# Designing a nanobody against a plasmid stabilization protein

The starting design is a nanobody modelled against a mostly helical face of a plasmid stabilization protein from Actinomycetes, with all three CDR loops touching it. Every structure and every shift in binding described here comes from computation, and none has been checked by experiment.

Target (possibly one domain of the protein): MSYSVLFRHNAERDAERAQDWYSLHAPEQVDRFTDDLAATITSIRQSPYAFRVLRRDARRAALRIFPYLVWYRIHDELQVIEVLAVVHQRQEHERLQSHLD

Starting nanobody: QVQLVESGGGLVQPGRSLRLSCAASGYPVSSGQSAWYRQAPGKQRELVASISASGNTNYADSVKGRFTISRDNGKNTVYLQMNSLKPEDTAVYYCNVAWGVYWGQGTQVTVSS

Predicted structure:
Amino acid sequence: MSYSVLFRHNAERDAERAQDWYSLHAPEQVDRFTDDLAATITSIRQSPYAFRVLRRDARRAALRIFPYLVWYRIHDELQVIEVLAVVHQRQEHERLQSHLD
Amino acid sequence: QVQLVESGGGLVQPGRSLRLSCAASGYPVSSGQSAWYRQAPGKQRELVASISASGNTNYADSVKGRFTISRDNGKNTVYLQMNSLKPEDTAVYYCNVAWGVYWGQGTQVTVSS
């Protein structure tokens, strides 16, 4: 059984901003960032409950290489992983409430 | 469930053009980043081109000016127009959507005289 993935609009923009930053400042890292993000989401899809709930019904997974966090929510009846945010680790505490509503 | 079907590959002579298509079902290509990657035998997979949900494009240096990524939201399809093909472009081309979460099976492109 595998969950499908949905990016919330703000999470898509988060990922775009991160990629744009690497494109400008460290273009050789763009592919590695994208691979790390995809691998993290794939890990979430394979084991959605492996990461504990940290706020309301949102969970968090860290990328392996890059200092970013994926916030997500599980919709059991729809079998969907909703990606809520893709945020830099230094912004974690400041962003929790604004991304989770 | 999400399915991606690539097509448009084939054998062509250097200097010619091909257009690859990646038809998606179960995921709107307008909702996230889509990309084309390629892998030649014995080499690492490499990014060729990407297009974001907002329409921003990115290209590998080796294909800039020759290849164009685009999408048609009505057909839920991502394209790669490949002009001025070179033998170095020979590879299996893969599309992906949703930031690399979903991948197609690949289509072979061979550029040889």

Numbering runs sequentially along each chain and follows no antibody scheme.

In CDR3, W99 lies against target F7, E12, A15, E16, Q19 and L37, while V101 and Y102 reach target R45. In CDR2, S52 and S54 hydrogen-bond to target E16, and A53 rests on target E12. Q33 in CDR1 bonds to target E12 and Q19, and the nanobody's own R45 forms a salt bridge with target D35.

Each round makes replacements in the template, the best nanobody so far, and is judged against it.

## 1. What do S54→E and Y102→T do?

S54 hydrogen-bonds to target E16; Y102 bonds to the backbone of target V5 and lies against target R45. The pair is predicted to diminish binding sharply, and no reliable pose emerges. Glutamate may repel E16, and threonine may be too short to reach V5.

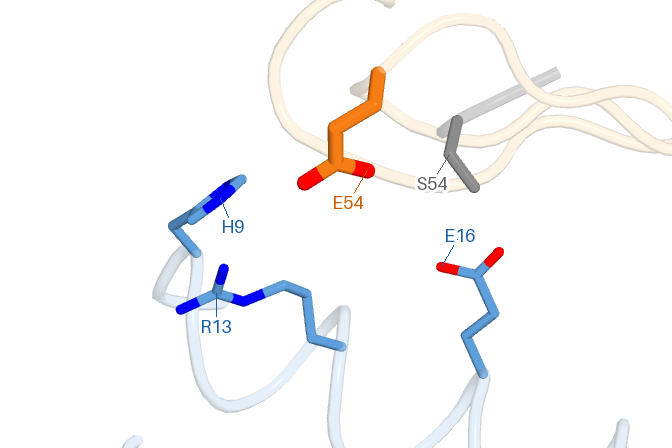
S54→E near target H9, R13 and E16, with the old side chain gray, the new one orange and target residues blue. Each close-up shows one of several predicted models, with close polar atoms joined by dashes; only those that persist from model to model count as bonds in the text.

## 2. How do S31→T and W99→G fare?

S31 grazes target E12, whereas W99 spans the middle of the site and hydrogen-bonds to E12. Computed binding falls steeply, leaving the pose uncertain. Removing the large indole ring is the likelier cause, though the replacements are tested together.

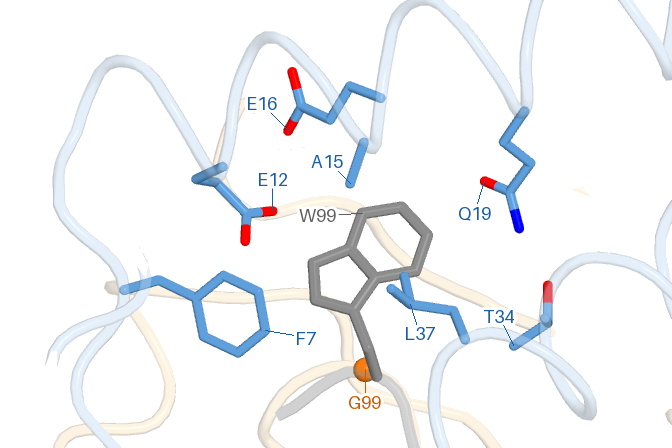
W99→G, laid onto the template's pose, with target F7, E12, A15, E16, Q19 and L37.

## 3. What follows from G32→S and S54→F?

G32 only brushes target E12, and S54 bonds to target E16. This variant outperforms the template in silico and takes its place. S32 hydrogen-bonds to E12, and F54 covers target H9, E12, R13 and E16, although the nanobody's Q33 loses its bond to target Q19. Charged side chains have hydrocarbon stems that a ring can rest on, so both replacements may help.

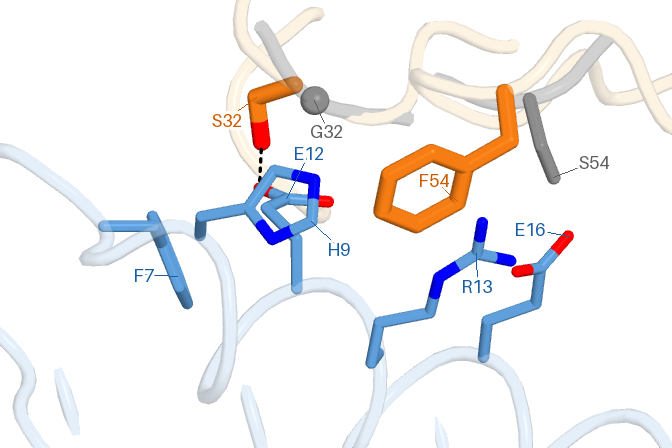
S54→F and G32→S beside target H9, E12, R13 and E16.

## 4. What happens with F54→S and Y102→P?

F54 covers the patch around target H9 and R13, while Y102 holds target V5 and R45. The result is a large predicted loss, with no dependable pose. Losing rings at both ends of the interface probably leaves too little contact, and proline may also distort the backbone.

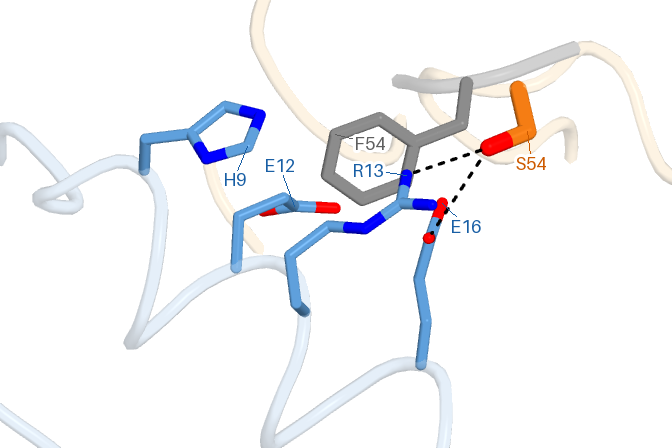
F54→S beside target H9, E12, R13 and E16.

## 5. What is the effect of S32→G and F54→G?

S32 bonds to target E12, and F54 lies over the surrounding helix. The modelled interaction gets much weaker. G32 hardly reaches E12, and G54 makes no lasting contact. The nanobody's N56 loses the bond to target E16 it has in the template, and Q33 regaining its bond to target Q19 evidently cannot compensate.

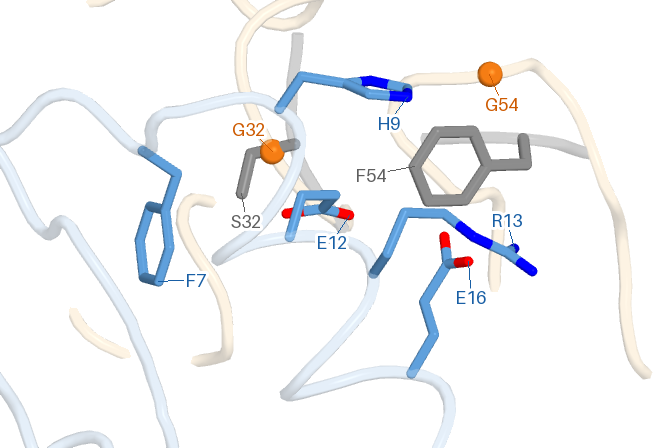
F54→G and S32→G near target H9, E12, R13 and E16.

## 6. What comes of S31→L and Q33→N?

S31 skims target E12, and Q33 now sits lightly against target E12 and Q19. Computed binding stays about level, so the template is kept. L31 merely grazes target L6 and E12. N33 bonds to E12 through its own backbone, which needs no particular side chain.

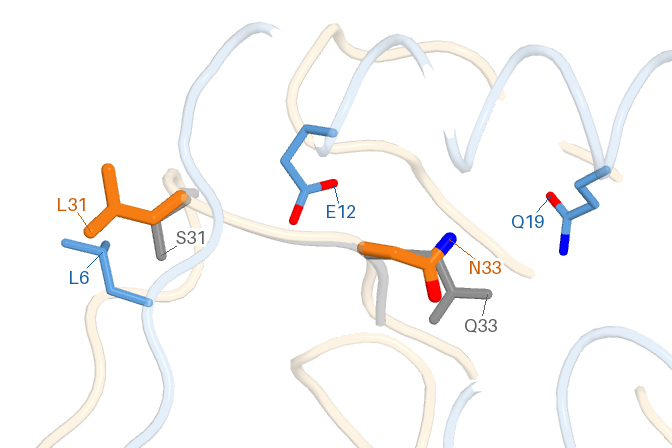
Q33→N and S31→L near target L6, E12 and Q19.

## 7. How does the design respond to F54→Q and G100→D?

F54 rests on target H9, E12, R13 and E16, and G100 just meets target A38. The variant underperforms badly in silico and finds no convincing pose. Glutamine lacks the flat ring, and aspartate may crowd a spot where glycine fits.

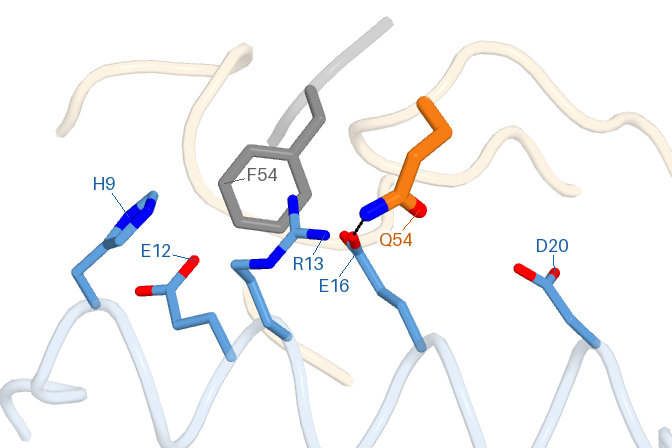
F54→Q beside target H9, E12, R13 and E16.

## 8. What do S32→M and N56→D change?

S32 and N56 hydrogen-bond to target E12 and E16, respectively. Computed binding goes down. M32 only brushes E12, D56 puts a negative charge beside E16, and the nanobody's W99 stops packing against E12. These glutamates seem to prefer hydrogen-bond donors to a greasy or acidic neighbor.

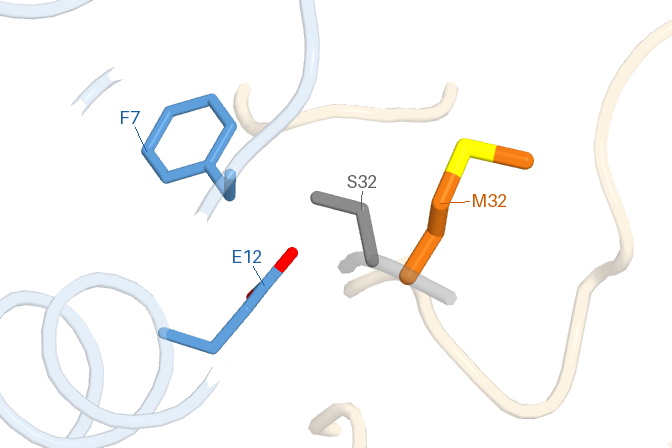
S32→M near target F7 and E12.

## 9. Where do S31→T and N56→I lead?

S31 has little contact beyond a touch on target E12, while N56 bonds to target E16. The replacements are predicted to diminish binding. T31 remains peripheral, grazing target F7 and E12, and I56 scarcely meets E16. The missing hydrogen bond is the more plausible cause.

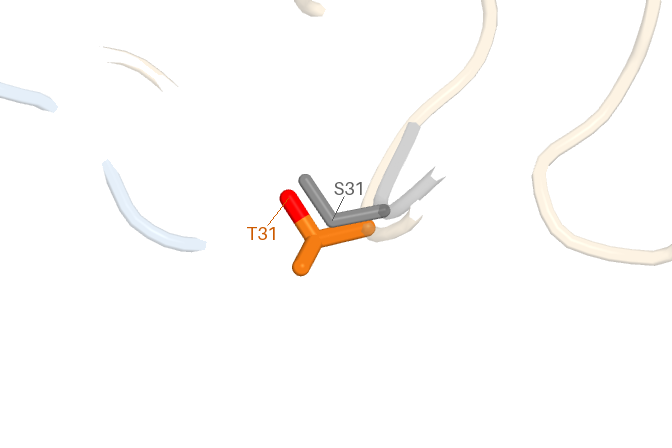
S31→T, with no target residue close enough to be drawn.

## 10. What about F54→G with N56→S?

Both F54 and N56 engage target E16, and the ring also covers target H9, E12 and R13. The modelled interaction gets weaker. G54 barely reaches E16, S56 has no stable partner, and the nanobody's S32 lets go of E12. The contacts do not clearly explain why this loss is milder than in round 5.

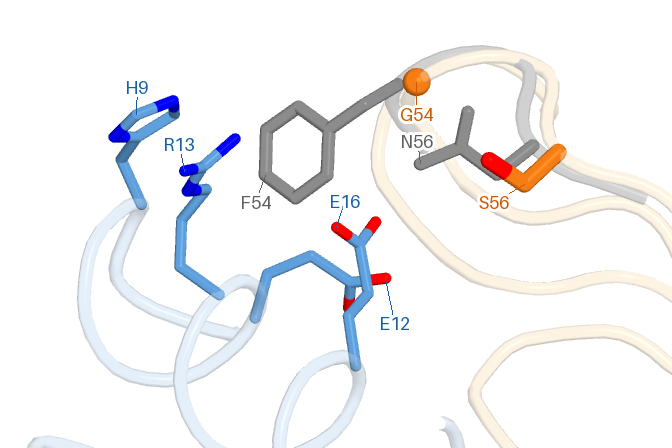
F54→G and N56→S near target H9, E12, R13 and E16.

## 11. What results from V101→I and Y102→S?

V101 sits against target I41 and R45, next to Y102 and its bond to the target V5 backbone. A large predicted loss follows. I101 keeps valine's partners and adds V5, but S102 has no steady hold on the target, which suggests the missing tyrosine is the problem.

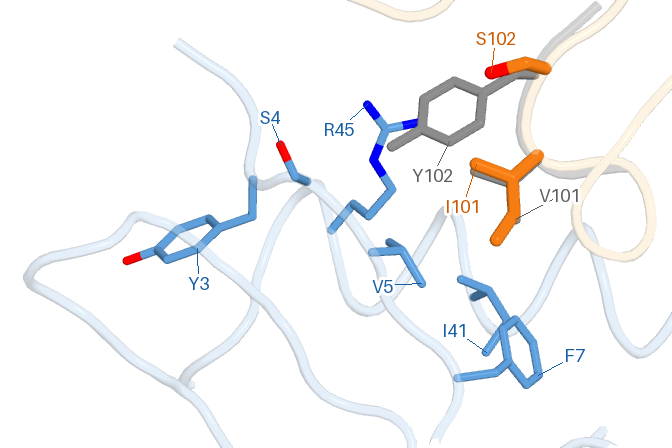
V101→I and Y102→S near target V5, I41 and R45.

## 12. How do S32→R and V101→E play out?

S32 bonds to target E12, and V101 lies against target I41 and R45. Computed binding drops a long way, and the pose is unresolved. Both new charges look complementary on paper, but arginine may be too bulky here, and glutamate is a poor partner for nonpolar I41.

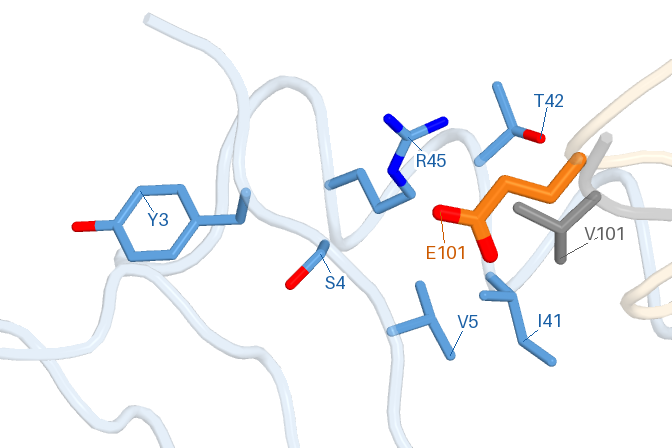
V101→E, laid onto the template's pose, near target V5, I41 and R45.

## 13. What do V101→I and Y102→H bring?

V101 contacts target I41 and R45, and Y102 contacts target V5 and R45. This variant underperforms in silico. I101 now lies against target F7, A38 and I41, while H102 only skims R45. Round 11 shares I101 and fares worse, so histidine appears a better substitute than serine, perhaps because it keeps a ring.

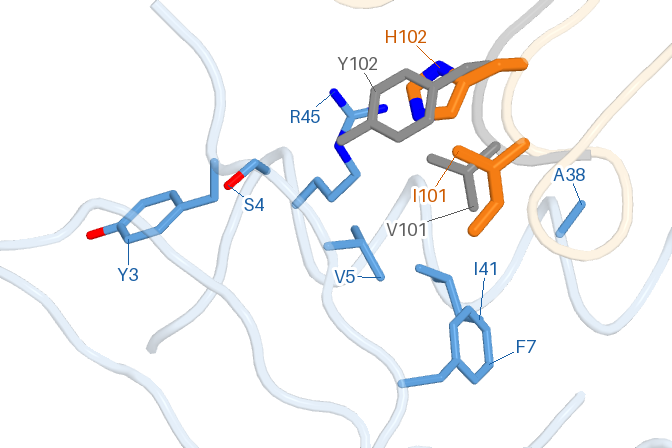
V101→I and Y102→H near target V5, F7, A38, I41 and R45.

## 14. What is the result of Y27→R and Y102→R?

Y27 brushes target V5 and F7, while Y102 bonds to V5 and rests on target R45. The modelled interaction becomes far weaker, with no trustworthy pose. R102 could be repelled by R45, and R27 would bring charge to a nonpolar patch.

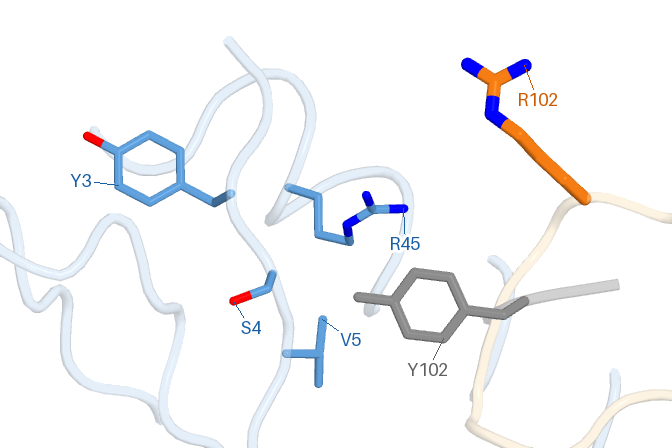
Y102→R, laid onto the template's pose, near target Y3, S4, V5 and R45.

## 15. How do F54→I and Y102→I compare with the template?

F54 covers target H9, E12, R13 and E16; Y102 engages target V5 and R45. The outcome is a predicted loss. I54 only grazes E16, and I102 only grazes V5. The nanobody's S32 and N56 lose their hydrogen bonds, though Q33 recovers its bond to target Q19. Hydrophobicity alone seems insufficient to replace these rings.

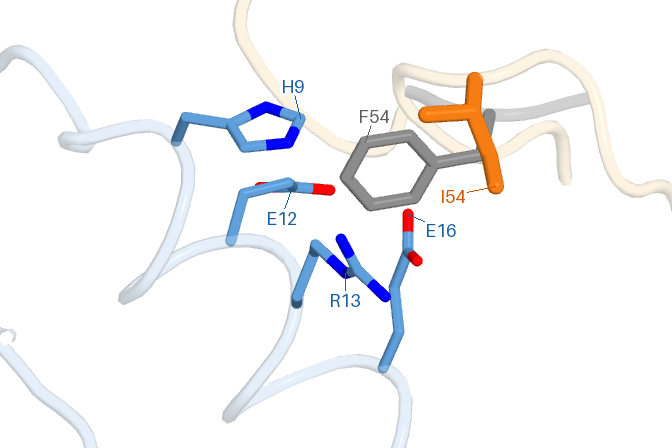
F54→I beside target H9, E12, R13 and E16.

## 16. What happens with F54→W and W99→Y?

F54 and W99 both lie against target E12 and E16, within wider patches of contact. Computed binding goes down. W54 rests on target H9 and R13 and bonds to E16, while Y99 keeps most of tryptophan's contacts but no longer packs against E16. The nanobody's S32 loses its bond to E12 as Q33 regains one to target Q19. Ring size and shape probably matter at one or both positions.

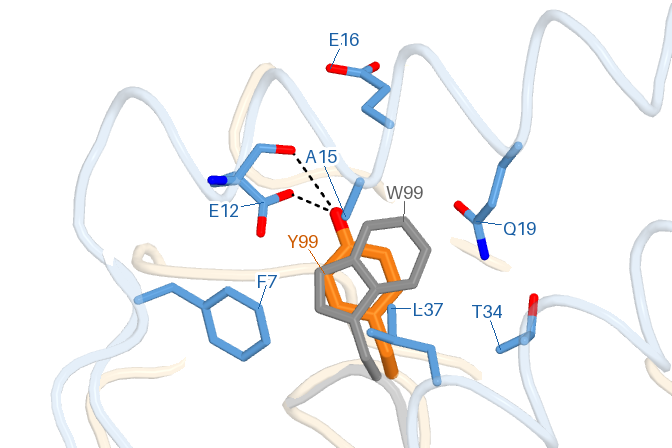
W99→Y among target F7, E12, A15, E16, Q19 and L37.

## 17. What follows from A53→L and Y102→N?

A53 rests on target E12, and Y102 holds target V5 and R45. The pair is predicted to diminish binding greatly. L53 still meets E12, but N102 hardly touches R45. Elsewhere in the nanobody, N58 bonds to target S23, V101 reaches V5, and W99 trades packing on E12 for target T34. These additions apparently cannot offset the tyrosine's lost contacts.

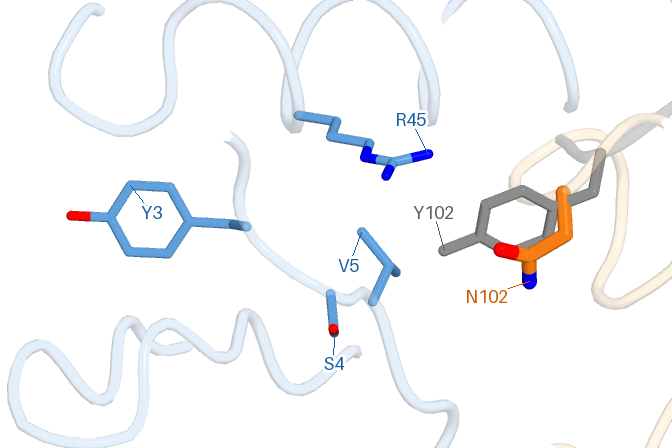
Y102→N near target Y3, S4, V5 and R45.

## 18. What do Q33→R and N58→L do?

Q33 lightly touches target E12 and Q19, and N58 lightly touches target Q19 and D20. The modelled interaction gets stronger, and this becomes the template. R33 bonds to E12 through its own backbone, and both packs against and hydrogen-bonds to Q19. L58 settles on Q19 and target S23, while the nanobody's Y37 and W99 gain contact with target T34. Filling out the loose area around Q19 is a likely reason, though neither replacement is tested alone.

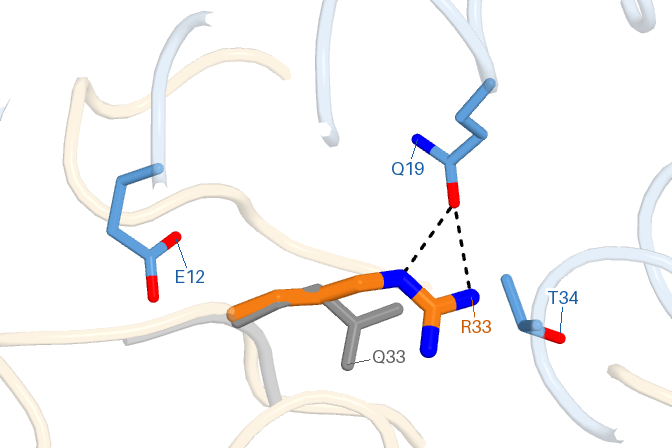
Q33→R near target E12, Q19 and T34.

## 19. How do W99→N and G100→T fare?

W99 stretches from target F7 to T34 and L37, and G100 just touches target A38. The variant underperforms heavily in silico, without a credible pose. Asparagine probably cannot fill the indole's space, and threonine may crowd the loop.

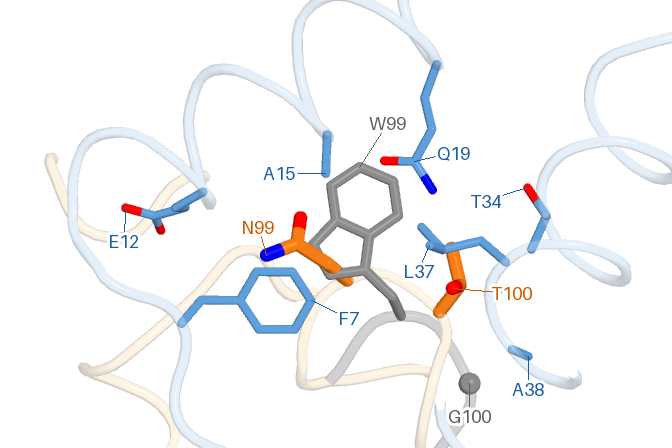
W99→N and G100→T near target F7, E12, A15, Q19, L37 and A38.

## What this target wants from a binder

The best design comes from round 18 and carries G32→S, Q33→R, S54→F and N58→L. It has a confidently modelled interface and a large predicted gain over the start.

Final nanobody: QVQLVESGGGLVQPGRSLRLSCAASGYPVSSSRSAWYRQAPGKQRELVASISAFGNTLYADSVKGRFTISRDNGKNTVYLQMNSLKPEDTAVYYCNVAWGVYWGQGTQVTVSS

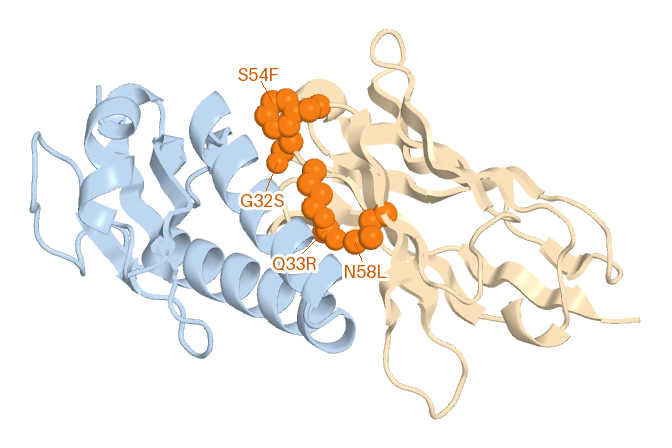
The final complex, with the target pale blue, the nanobody pale orange and side chains that differ from the start as orange spheres.

The predictions favor three aromatic anchors on the nanobody: W99 across the middle of the site, F54 on target H9, E12 and R13, and Y102 at target R45 and the V5 backbone. Every variant replacing one of these shows a predicted loss, even with another ring, although each also carries a second replacement.

Around the anchors, they favor small, neutral hydrogen-bond donors: S32 for target E12, and S52 and N56 for target E16. Longer side chains suit the area around target Q19, where R33 bonds and packs and L58 extends to target S23. Nonpolar V101 suits target I41, and position 100 is best left as glycine on this evidence.

The predictions argue against shrinking the anchors, adding bulk at position 32, placing acids near target E16, or putting a positive charge beside target R45.